The target is a RelE/ParE family toxin from a type II toxin-antitoxin system of Enterobacterales: MNKPVEFAGTAVISLQDLEFFKAQFIVHAEAAKLIDSLLMRSVAAISQDPTRYRFNGILADKGIRIREWLDTENDYRCFYDDGDPASVNILLYASMKEDFEAALYRHSVIY

The starting binder is a nanobody of 125 residues, numbered sequentially rather than by an antibody scheme: QVQLQESGGGLVQAGGSLRLSCAASGRSLSDRAVGWYRQAPGKEREFVATISDVGARLYADSVKGRFTISRDNAKNTVYLQMNSLKPEDTAVYYCAAPPHFRAGLYMPQEEYAYWGQGTQVTVSS

Predicted complex (target, then binder):
């Protein structure tokens, strides 16, 4: 059975930010399709088995247990917390080409 | 081309529960997010919860842990289960949907094209 998936507000904001940024380089309708696909594929994969994807090692060294799902084809990553037995909490999406610690700090996912 | 109809509102004592329904007719909403909003007297309409086309959920902080959004695509209906109700939850509750496919991103309420008529929820102490 798929585990329920919830979004943090930061995850939604980050998807909007990624869409807006991409739309500076391609037609907005295509950016929206890309980001919608990112959401759909990440939710499907994470809900099927939230434990399949590794904890981010840099965050783990700081005592922060946040897992990441990678979209290597499109260069995105999805940070999520699977510590709650009731649901998975998706925290943030980011480009693999950006400093993910800065992105997590900027969206107040970490302090 | 889509009509949304809320039901399930009413008067309930604090600590009680209600289940709101949002039934859609005209066209299936299974390919898009559906959201719940509420408006208390003298206040701006505020976000409550959204469920994406793939079942992922987003909640306002004020309701997280107490409210559960769900959908039954076979019935073209979205539900809001409201538990542990507080007087602050008193409002008219609206369901809403965007005019076209979007995979569940939260959008400003100005981008929602379809709104129900609203259902009153009153929580007494």
């Amino acid at each position: 059975m798929n585990k329920p998936v919830e979004f943090a507000g930061t995850a939604v904001i980050s998807l909007q930010d990624l869409e807006f940024f991409k739309a500076q380089f391609i037609v907005h309708a295509e950016a929206a399709k890309l980001i919608d696909s990112l959401l759909m594929r990440s939710v499907a994969a994470i809900s099927q088995d939230p434990t399949r994807y590794r904890f981010n090692g840099i965050l783990a060294d700081k005592g922060i247990r946040i897992r990441e799902w990678l979209d290597t084809e499109n260069d995105y990553r999805c940070f999520y917390d699977d510590g709650d037995p009731a649901s998975v909490n998706i925290l943030l999406y980011a480009s693999m080409k950006e400093d993910f610690e800065a992105a997590l700090y900027r969206h107040s996912v970490i302090y | 081309q889509v009509q949304l109809q809320e039901s399930g509102g009413g008067l309930v004592q604090a600590g009680g529960s209600l289940r709101l329904s949002c039934a859609a007719s005209g066209r299936s909403l299974s390919d898009r997010a559906v959201g719940w909003y509420r408006q208390a007297p003298g206040k701006e309409r505020e976000f409550v919860a959204t469920i994406s086309d793939v079942g992922a959920r987003l909640y306002a902080d004020s309701v997280k842990g107490r409210f559960t959004i769900s959908r039954d695509n076979a019935k073209n209906t979205v539900y809001l289960q409201m538990n542990s109700l507080k007087p602050e939850d008193t409002a008219v509750y609206y369901c809403a949907a965007p005019p076209h496919f979007r995979a569940g991103l939260y959008m400003p309420q100005e981008e929602y094209a379809y709104w129900g008529q609203g259902t009153q929820v009153t929580v007494s102490s």

The site combines a strand with a neighbouring helical surface. The binder's CDR2 loop pairs with the strand at target Val5 and Phe7, while CDR3 lies over the helices, where binder Arg102 forms salt bridges with target Glu19 and Asp36. All structures and binding effects here are computed, not observed in experiments. Each variant is built on and compared with the reference, the best design so far, and every replacement is in the binder.

Problem: Binder Val54 rests on target Met40 and Val43, and binder Arg57 makes the backbone hydrogen bonds to the strand. Predict the consequence of V54Y+R57F for target engagement.

Solution: Probably weaker engagement, so the starting design remains the reference. The variant cannot be placed reliably on the target, leaving no contacts to show which aromatic ring is responsible.

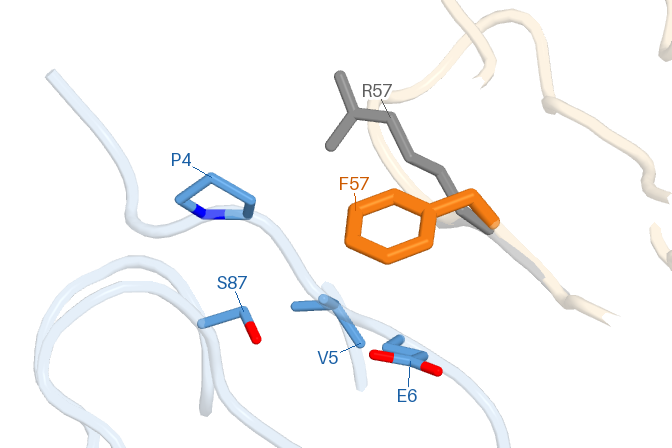
R57F near target Pro4, Val5 and Glu6, with the old side chain gray, the new one orange and target residues blue. Dashes in these pictures mark polar contacts in a single prediction; the text follows the consensus of the predictions, so the two can differ.

Problem: In CDR3, binder Ala103 sits against target Asp36 and Met40, and binder Gly104 grazes target Leu39. Does A103L+G104L help or hurt?

Solution: It is predicted to hurt greatly and is dropped. No dependable binding geometry emerges. The loop, in its present form, may be unable to accommodate both larger side chains.

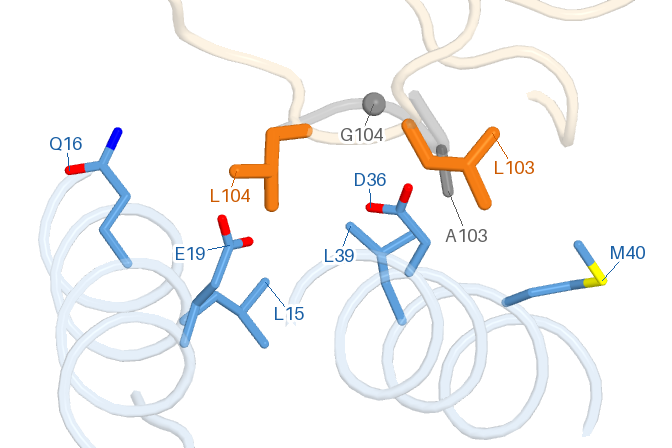
A103L+G104L with target Leu15, Asp36, Leu39 and Met40.

Problem: Binder Pro108, in CDR3, has no lasting contact with the target. True or false: P108R would cost the binder some of its binding.

Solution: False; predicted binding rises sharply, and this variant becomes the reference. Binder Arg108 only brushes target Gln16, too little to explain the gain. Removing proline's backbone constraint may let CDR3 settle better, or the added charge may suit a site bearing acidic residues.

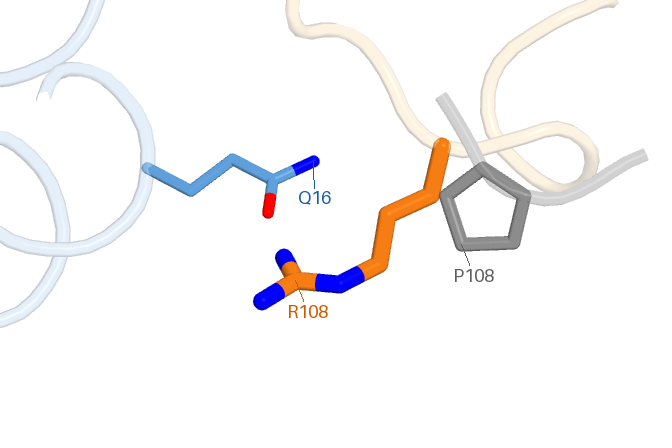
P108R beside target Gln16.

Problem: With Arg108 in place, binder Ala103 touches target Asp36 and Met40, hydrogen bonding to the aspartate through its backbone. Binder Gly104 skims target Asp36 and Leu39. Is binding diminished by A103L+G104L on this reference?

Solution: Yes, predicted binding is greatly diminished, and the reference stands. Binder Leu103 keeps the packing, but the backbone bond to target Asp36 passes to binder Leu104, which also meets target Leu15 and Gln16. Binder Arg102 gains target Ala32, while binder Tyr106 leaves target Val12 and Leu15, and binder Ala56 leaves target Val5. The relocated hydrogen bond suggests that the loop shifts unfavorably to fit both leucines.

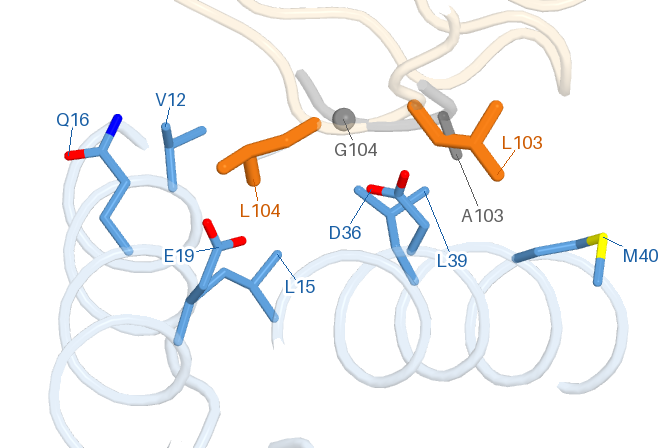
A103L+G104L among target Val12, Leu15, Gln16, Asp36 and Met40.

Problem: Binder Ser52, in CDR2, lightly touches target Leu39, and binder Gly104 has only marginal contact with target Asp36 and Leu39. Predict the consequence of S52N+G104L for target engagement.

Solution: Probably stronger engagement, and both replacements carry forward. Binder Asn52 still only grazes target Leu39, whereas binder Leu104 packs against target Leu15. Binder Arg102 again gains its contact, and binder Ala56 and Tyr106 again lose theirs, so those losses alone cannot explain the previous result. Covering a nonpolar helix residue plausibly helps, although the two replacements cannot be credited separately.

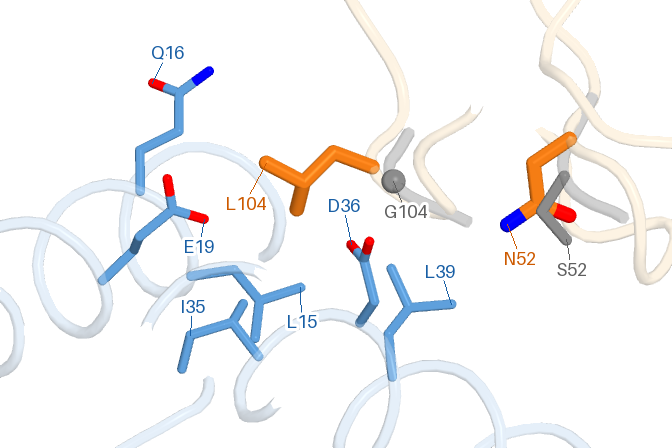
S52N+G104L with target Leu15, Ile35, Asp36 and Leu39.

Problem: Binder Arg57 pairs with the target strand, and binder Leu105, in CDR3, lies on target Phe7 and Val12. Does R57V+L105T help or hurt?

Solution: It hurts predicted binding and is set aside. Binder Val57 preserves the pairing and adds contact with target Glu6, but binder Thr105 scarcely reaches target Phe7, Val12 and Leu39. Binder Ala56 regains target Val5, and binder Leu104 adds packing with target Leu39 and a backbone bond to target Asp36. Putting a short, polar threonine on a hydrophobic patch may outweigh these gains, though losing the arginine could also matter.

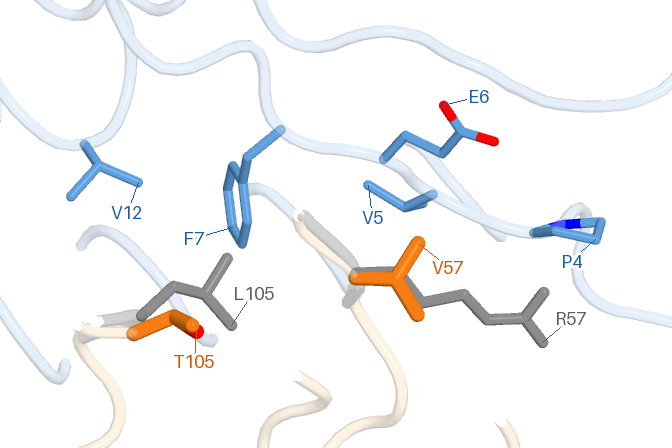
R57V+L105T near target Val5, Glu6, Phe7 and Val12.

Problem: Binder Tyr59, in CDR2, leans on target Glu6, and binder Leu104 on target Leu15. True or false: Y59F+L104I would cost the binder some of its binding.

Solution: False; predicted binding is about the same, and the reference is unchanged. Both new residues keep the old partners. This suggests that the tyrosine hydroxyl is dispensable and that an equally large aliphatic side chain can serve at 104.

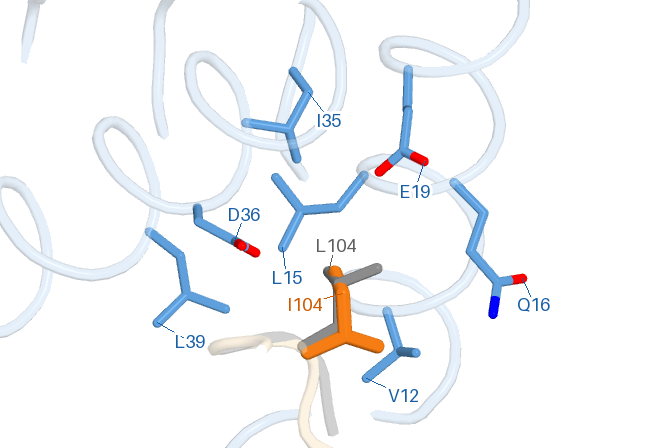
L104I with target Val12, Leu15, Ile35 and Leu39.

Problem: Binder Ala56, in CDR2, sits against target Phe7, while binder Leu104 covers target Leu15. Is binding diminished in the A56L+L104H variant?

Solution: Yes, modelled binding falls steeply, and neither replacement is kept. Binder Leu56 touches target Phe7 and Val43. Binder His104 contacts target Val12, Leu15 and Gln16, hydrogen bonding to the glutamine's backbone. However, binder Arg57 loses its strand pairing and binder Tyr59 leaves target Glu6. Extra bulk at 56 may pry CDR2 off the strand, though the histidine could share responsibility.

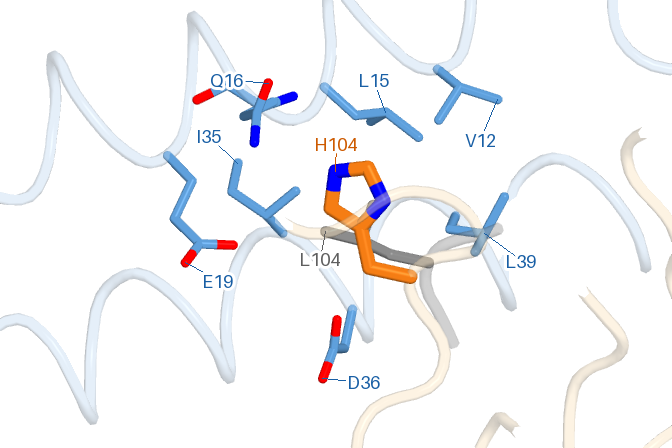
L104H among target Val12, Leu15, Gln16 and Glu19.

Problem: Binder Leu58, in CDR2, contacts target Phe7, and binder Leu104 contacts target Leu15. Predict the consequence of L58D+L104V for target engagement.

Solution: Probably much weaker engagement, so the reference stays. The modelled complex is too uncertain to supply contacts. Aspartate would be costly to bury against an aromatic ring, and valine may be too short to substitute for leucine.

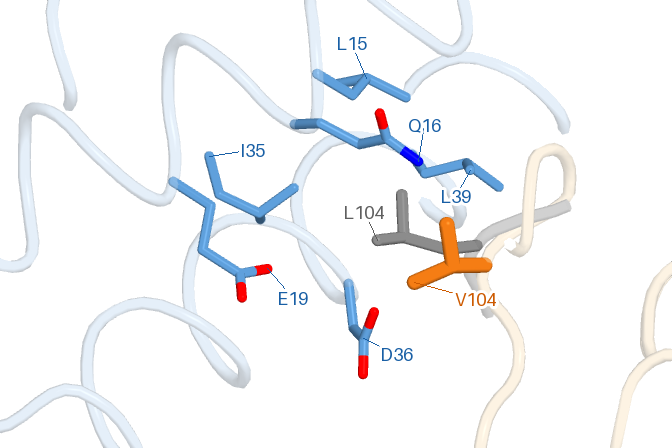
L104V laid onto the reference pose, near target Leu15, Ile35 and Leu39.

Problem: Binder Phe101, in CDR3, now has no consistent target contact. Binder Ala103 touches target Asp36 and Met40 and keeps its backbone bond to the aspartate. Does F101P+A103L help or hurt?

Solution: It is predicted to help, giving a new reference. Binder Leu103 retains those interactions and extends to target Leu39. Binder Pro101 makes no lasting contact, and binder Leu58 loses target Phe7. Leucines at both 103 and 104 fare badly in the earlier variants, so binder Pro101, Asn52 or both may provide a loop shape that accommodates them.

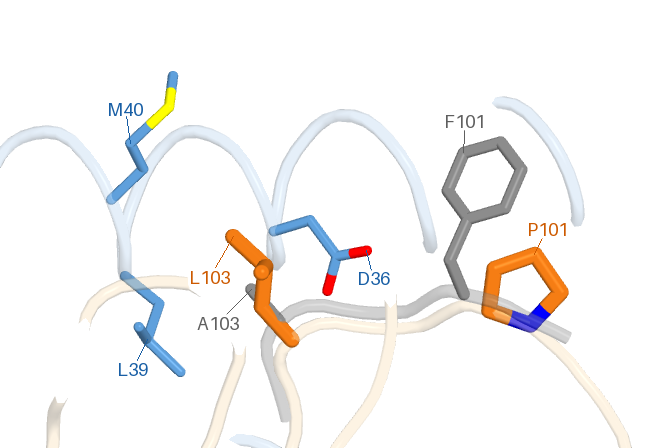
F101P+A103L with target Asp36, Leu39 and Met40.

Problem: Binder Arg102 forms salt bridges with target Glu19 and Asp36 and hydrogen bonds to the backbone of target Ala32. Binder Leu103 covers target Asp36, Leu39 and Met40. True or false: R102N+L103G would cost the binder some of its binding.

Solution: True, much of the predicted binding is lost, and the variant is discarded. It finds no convincing position on the target. Asparagine lacks arginine's charge and reach, and glycine offers no side chain, so two adjacent anchors probably disappear together.

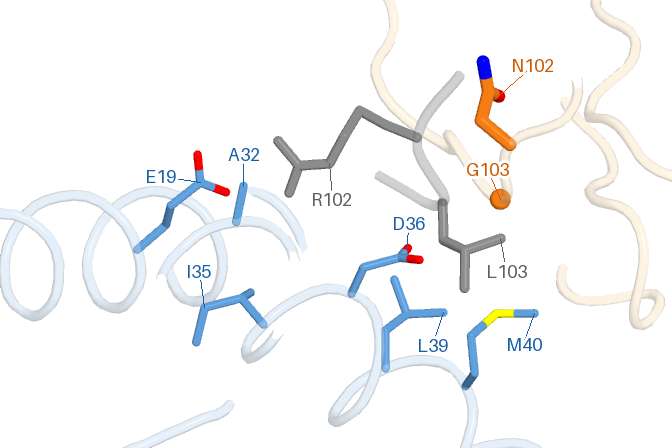
R102N+L103G with target Glu19, Ala32, Asp36 and Met40.

Problem: Binder Ala56 touches target Phe7, and binder Arg102 bridges target Glu19 and Asp36. Is binding diminished in the A56I+R102Y variant?

Solution: Yes, it is expected to be far weaker, and the reference holds. The binder's placement is unresolved. Tyrosine cannot balance the acidic pair, and isoleucine may crowd the strand, but these effects cannot be separated.

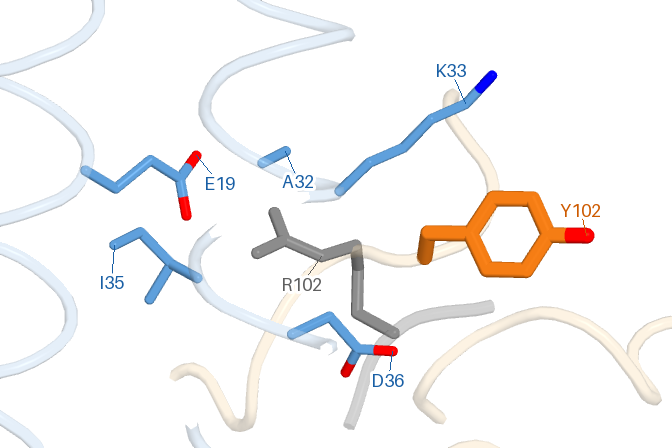
R102Y near target Glu19, Ala32, Lys33 and Asp36.

Problem: Binder Ala56 and Leu104 rest on target Phe7 and Leu15, respectively. Predict the consequence of A56V+L104Y for target engagement.

Solution: Probably far weaker engagement, and the variant is not kept. There is no trustworthy geometry to inspect. A branched side chain at 56, a large ring at 104 or both may exceed the available room.

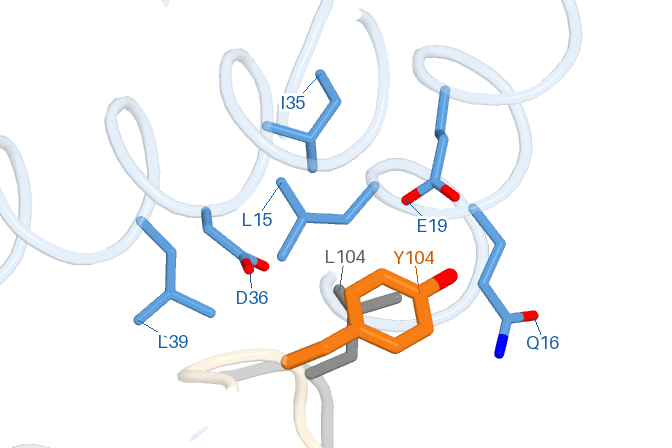
L104Y among target Leu15, Gln16, Glu19 and Ile35.

Problem: Binder Ala56 meets target Phe7, right beside the backbone bonds from binder Arg57 to target Val5 and Phe7. Does A56F+R57I help or hurt?

Solution: It hurts computed binding severely, leaving the reference in place. Binder Phe56 spreads over target Phe7, Leu39, Met40 and Val43, but binder Ile57 loses the pairing and merely grazes target Phe7. Binder Leu103 also loses target Leu39. As in the variant carrying A56L, added hydrophobic contact appears to be poor compensation for an unpaired strand.

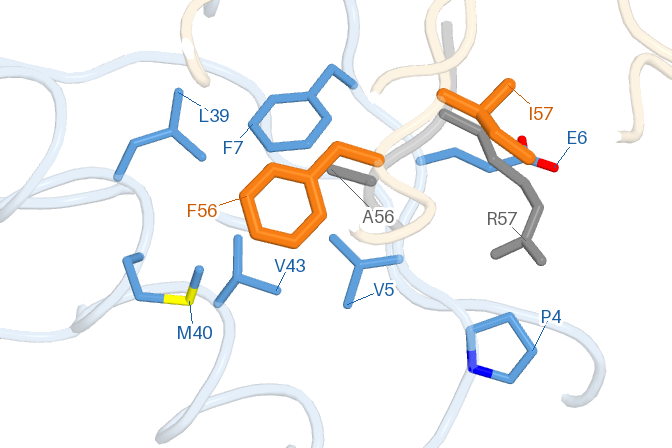
A56F+R57I with target Val5, Phe7, Leu39, Met40 and Val43.

Problem: Binder Val54 touches target Val43, and binder Met107, in CDR3, lies against target Gly9 and Ile13. True or false: V54I+M107R would cost the binder some of its binding.

Solution: False; predicted binding is retained at about the same level, and the reference stays. Binder Ile54 keeps target Val43, binder Arg107 just brushes target Gly9, and binder Lys64 gains a salt bridge with target Glu6. These changes may be minor or may offset one another.

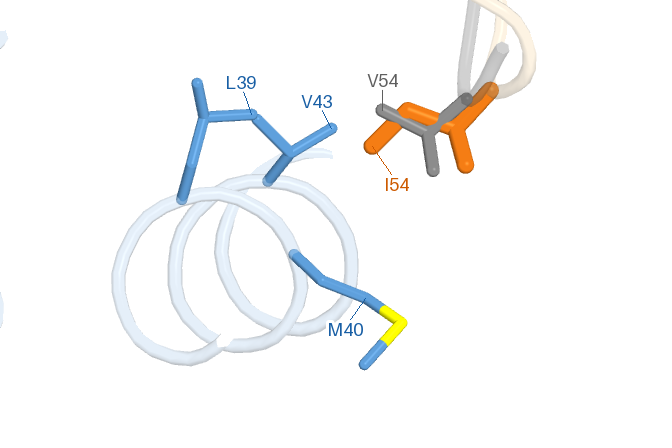
V54I beside target Leu39, Met40 and Val43.

Problem: Binder Tyr59 rests against target Glu6, and binder Arg102 pairs with target Glu19 and Asp36. Is binding diminished in the Y59N+R102Y variant?

Solution: Yes, the predicted loss is large, and both replacements are dropped. No reliable complex is obtained. Removing a ring at the strand and a charge at the helices probably weakens both parts of the interface.

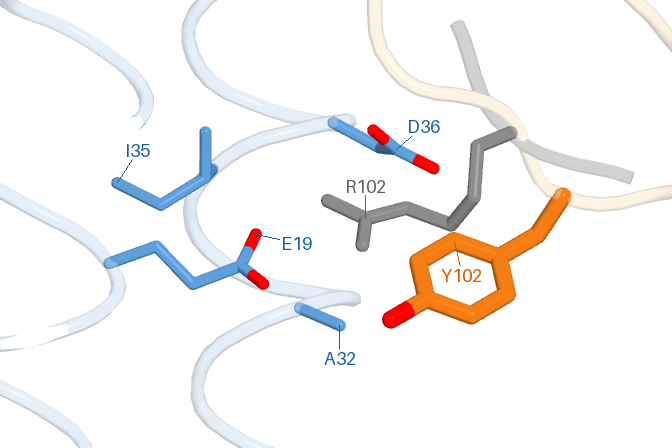
R102Y laid onto the reference pose, with target Glu19, Ala32, Ile35 and Asp36.

Problem: The methyl side chain of binder Ala56 sits by target Phe7. Predict the consequence of A56R for target engagement.

Solution: Probably much weaker engagement, so alanine stays. The variant's position is uncertain, but here the loss belongs to a single replacement. A long, charged side chain likely fits poorly in this nonpolar spot, and the losses in variants with larger hydrophobic residues suggest that size matters too.

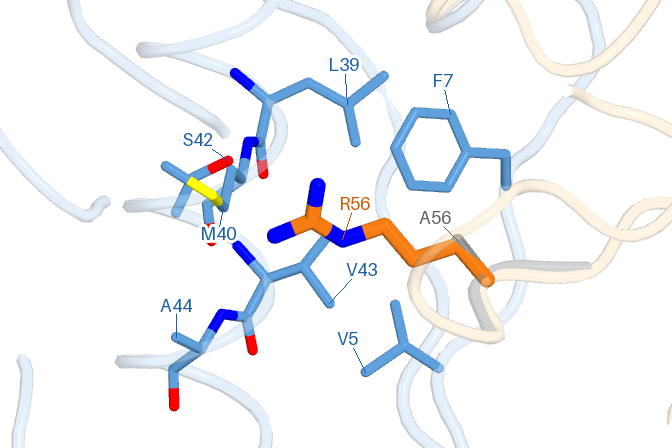
A56R laid onto the reference pose, near target Val5, Phe7, Leu39 and Val43.

Problem: Binder Met107 contacts target Gly9 and Ile13. Does M107R alone help or hurt?

Solution: Neither, by prediction, and the reference is unchanged. Binder Arg107 has no persistent target contact, which suggests that the methionine's packing contributes little.

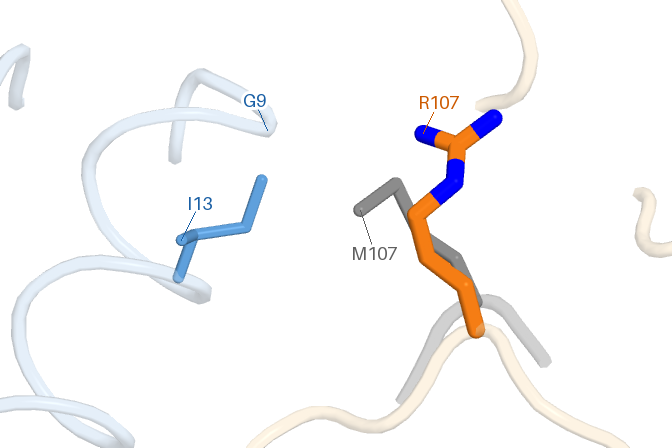
M107R beside target Gly9 and Ile13.

Problem: Binder Asp53, in CDR2, has no regular partner on the target, while binder Met107 touches target Gly9 and Ile13. True or false: D53P+M107R would cost the binder some of its binding.

Solution: False; it gains predicted binding and becomes the reference. Neither new residue holds a target contact, so contacts do not explain the gain. Because M107R alone is neutral, D53P appears to make the difference, at least alongside binder Arg107. Proline may stabilize the CDR2 turn, or removing a negative charge may help.

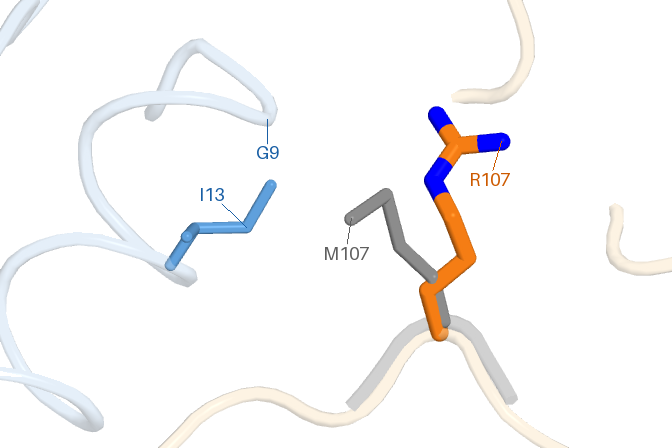
M107R with target Gly9 and Ile13.

This last variant is the best overall. It carries S52N+D53P+F101P+A103L+G104L+M107R+P108R, has a confidently modelled interface and is predicted to bind far better than the starting design: QVQLQESGGGLVQAGGSLRLSCAASGRSLSDRAVGWYRQAPGKEREFVATINPVGARLYADSVKGRFTISRDNAKNTVYLQMNSLKPEDTAVYYCAAPPHPRLLLYRRQEEYAYWGQGTQVTVSS

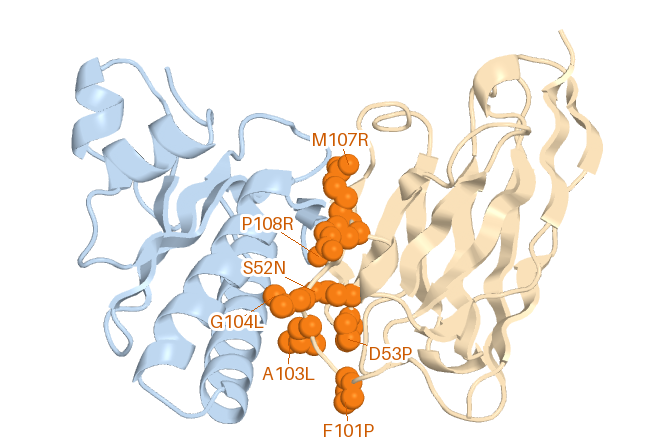
The whole final complex, with the target pale blue, the binder pale orange and side chains that differ from the start as orange spheres.

At the target strand, the predictions favor intact backbone pairing between binder Arg57 and target Val5 and Phe7, with a small alanine next door at 56. Around this pairing, they favor aliphatic side chains at binder 54 and 58, against target Val43 and Val12 respectively, and an aromatic ring at binder 59 against target Glu6.

At the helices, they favor a long, positive side chain, binder Arg102, between target Glu19 and Asp36, followed by a run of aliphatic residues. Binder Leu103 covers target Leu39 and Met40 while its backbone bonds to target Asp36. Leucine or isoleucine at binder 104 meets target Leu15, and binder Leu105 covers target Phe7 and Val12. Positions with little direct contact also count, perhaps through loop shape: binder Arg108 and Pro53 are favored, and the leucines at 103 and 104 succeed together only in designs that also carry Asn52 and Pro101.

The predictions argue against enlarging binder Ala56 or trading the strand pairing for more side-chain contact. Less certainly, because the evidence comes from paired replacements, they also disfavor removing binder Arg57 or Arg102, placing a ring at binder 104, or putting polar residues at binder 58 and 105.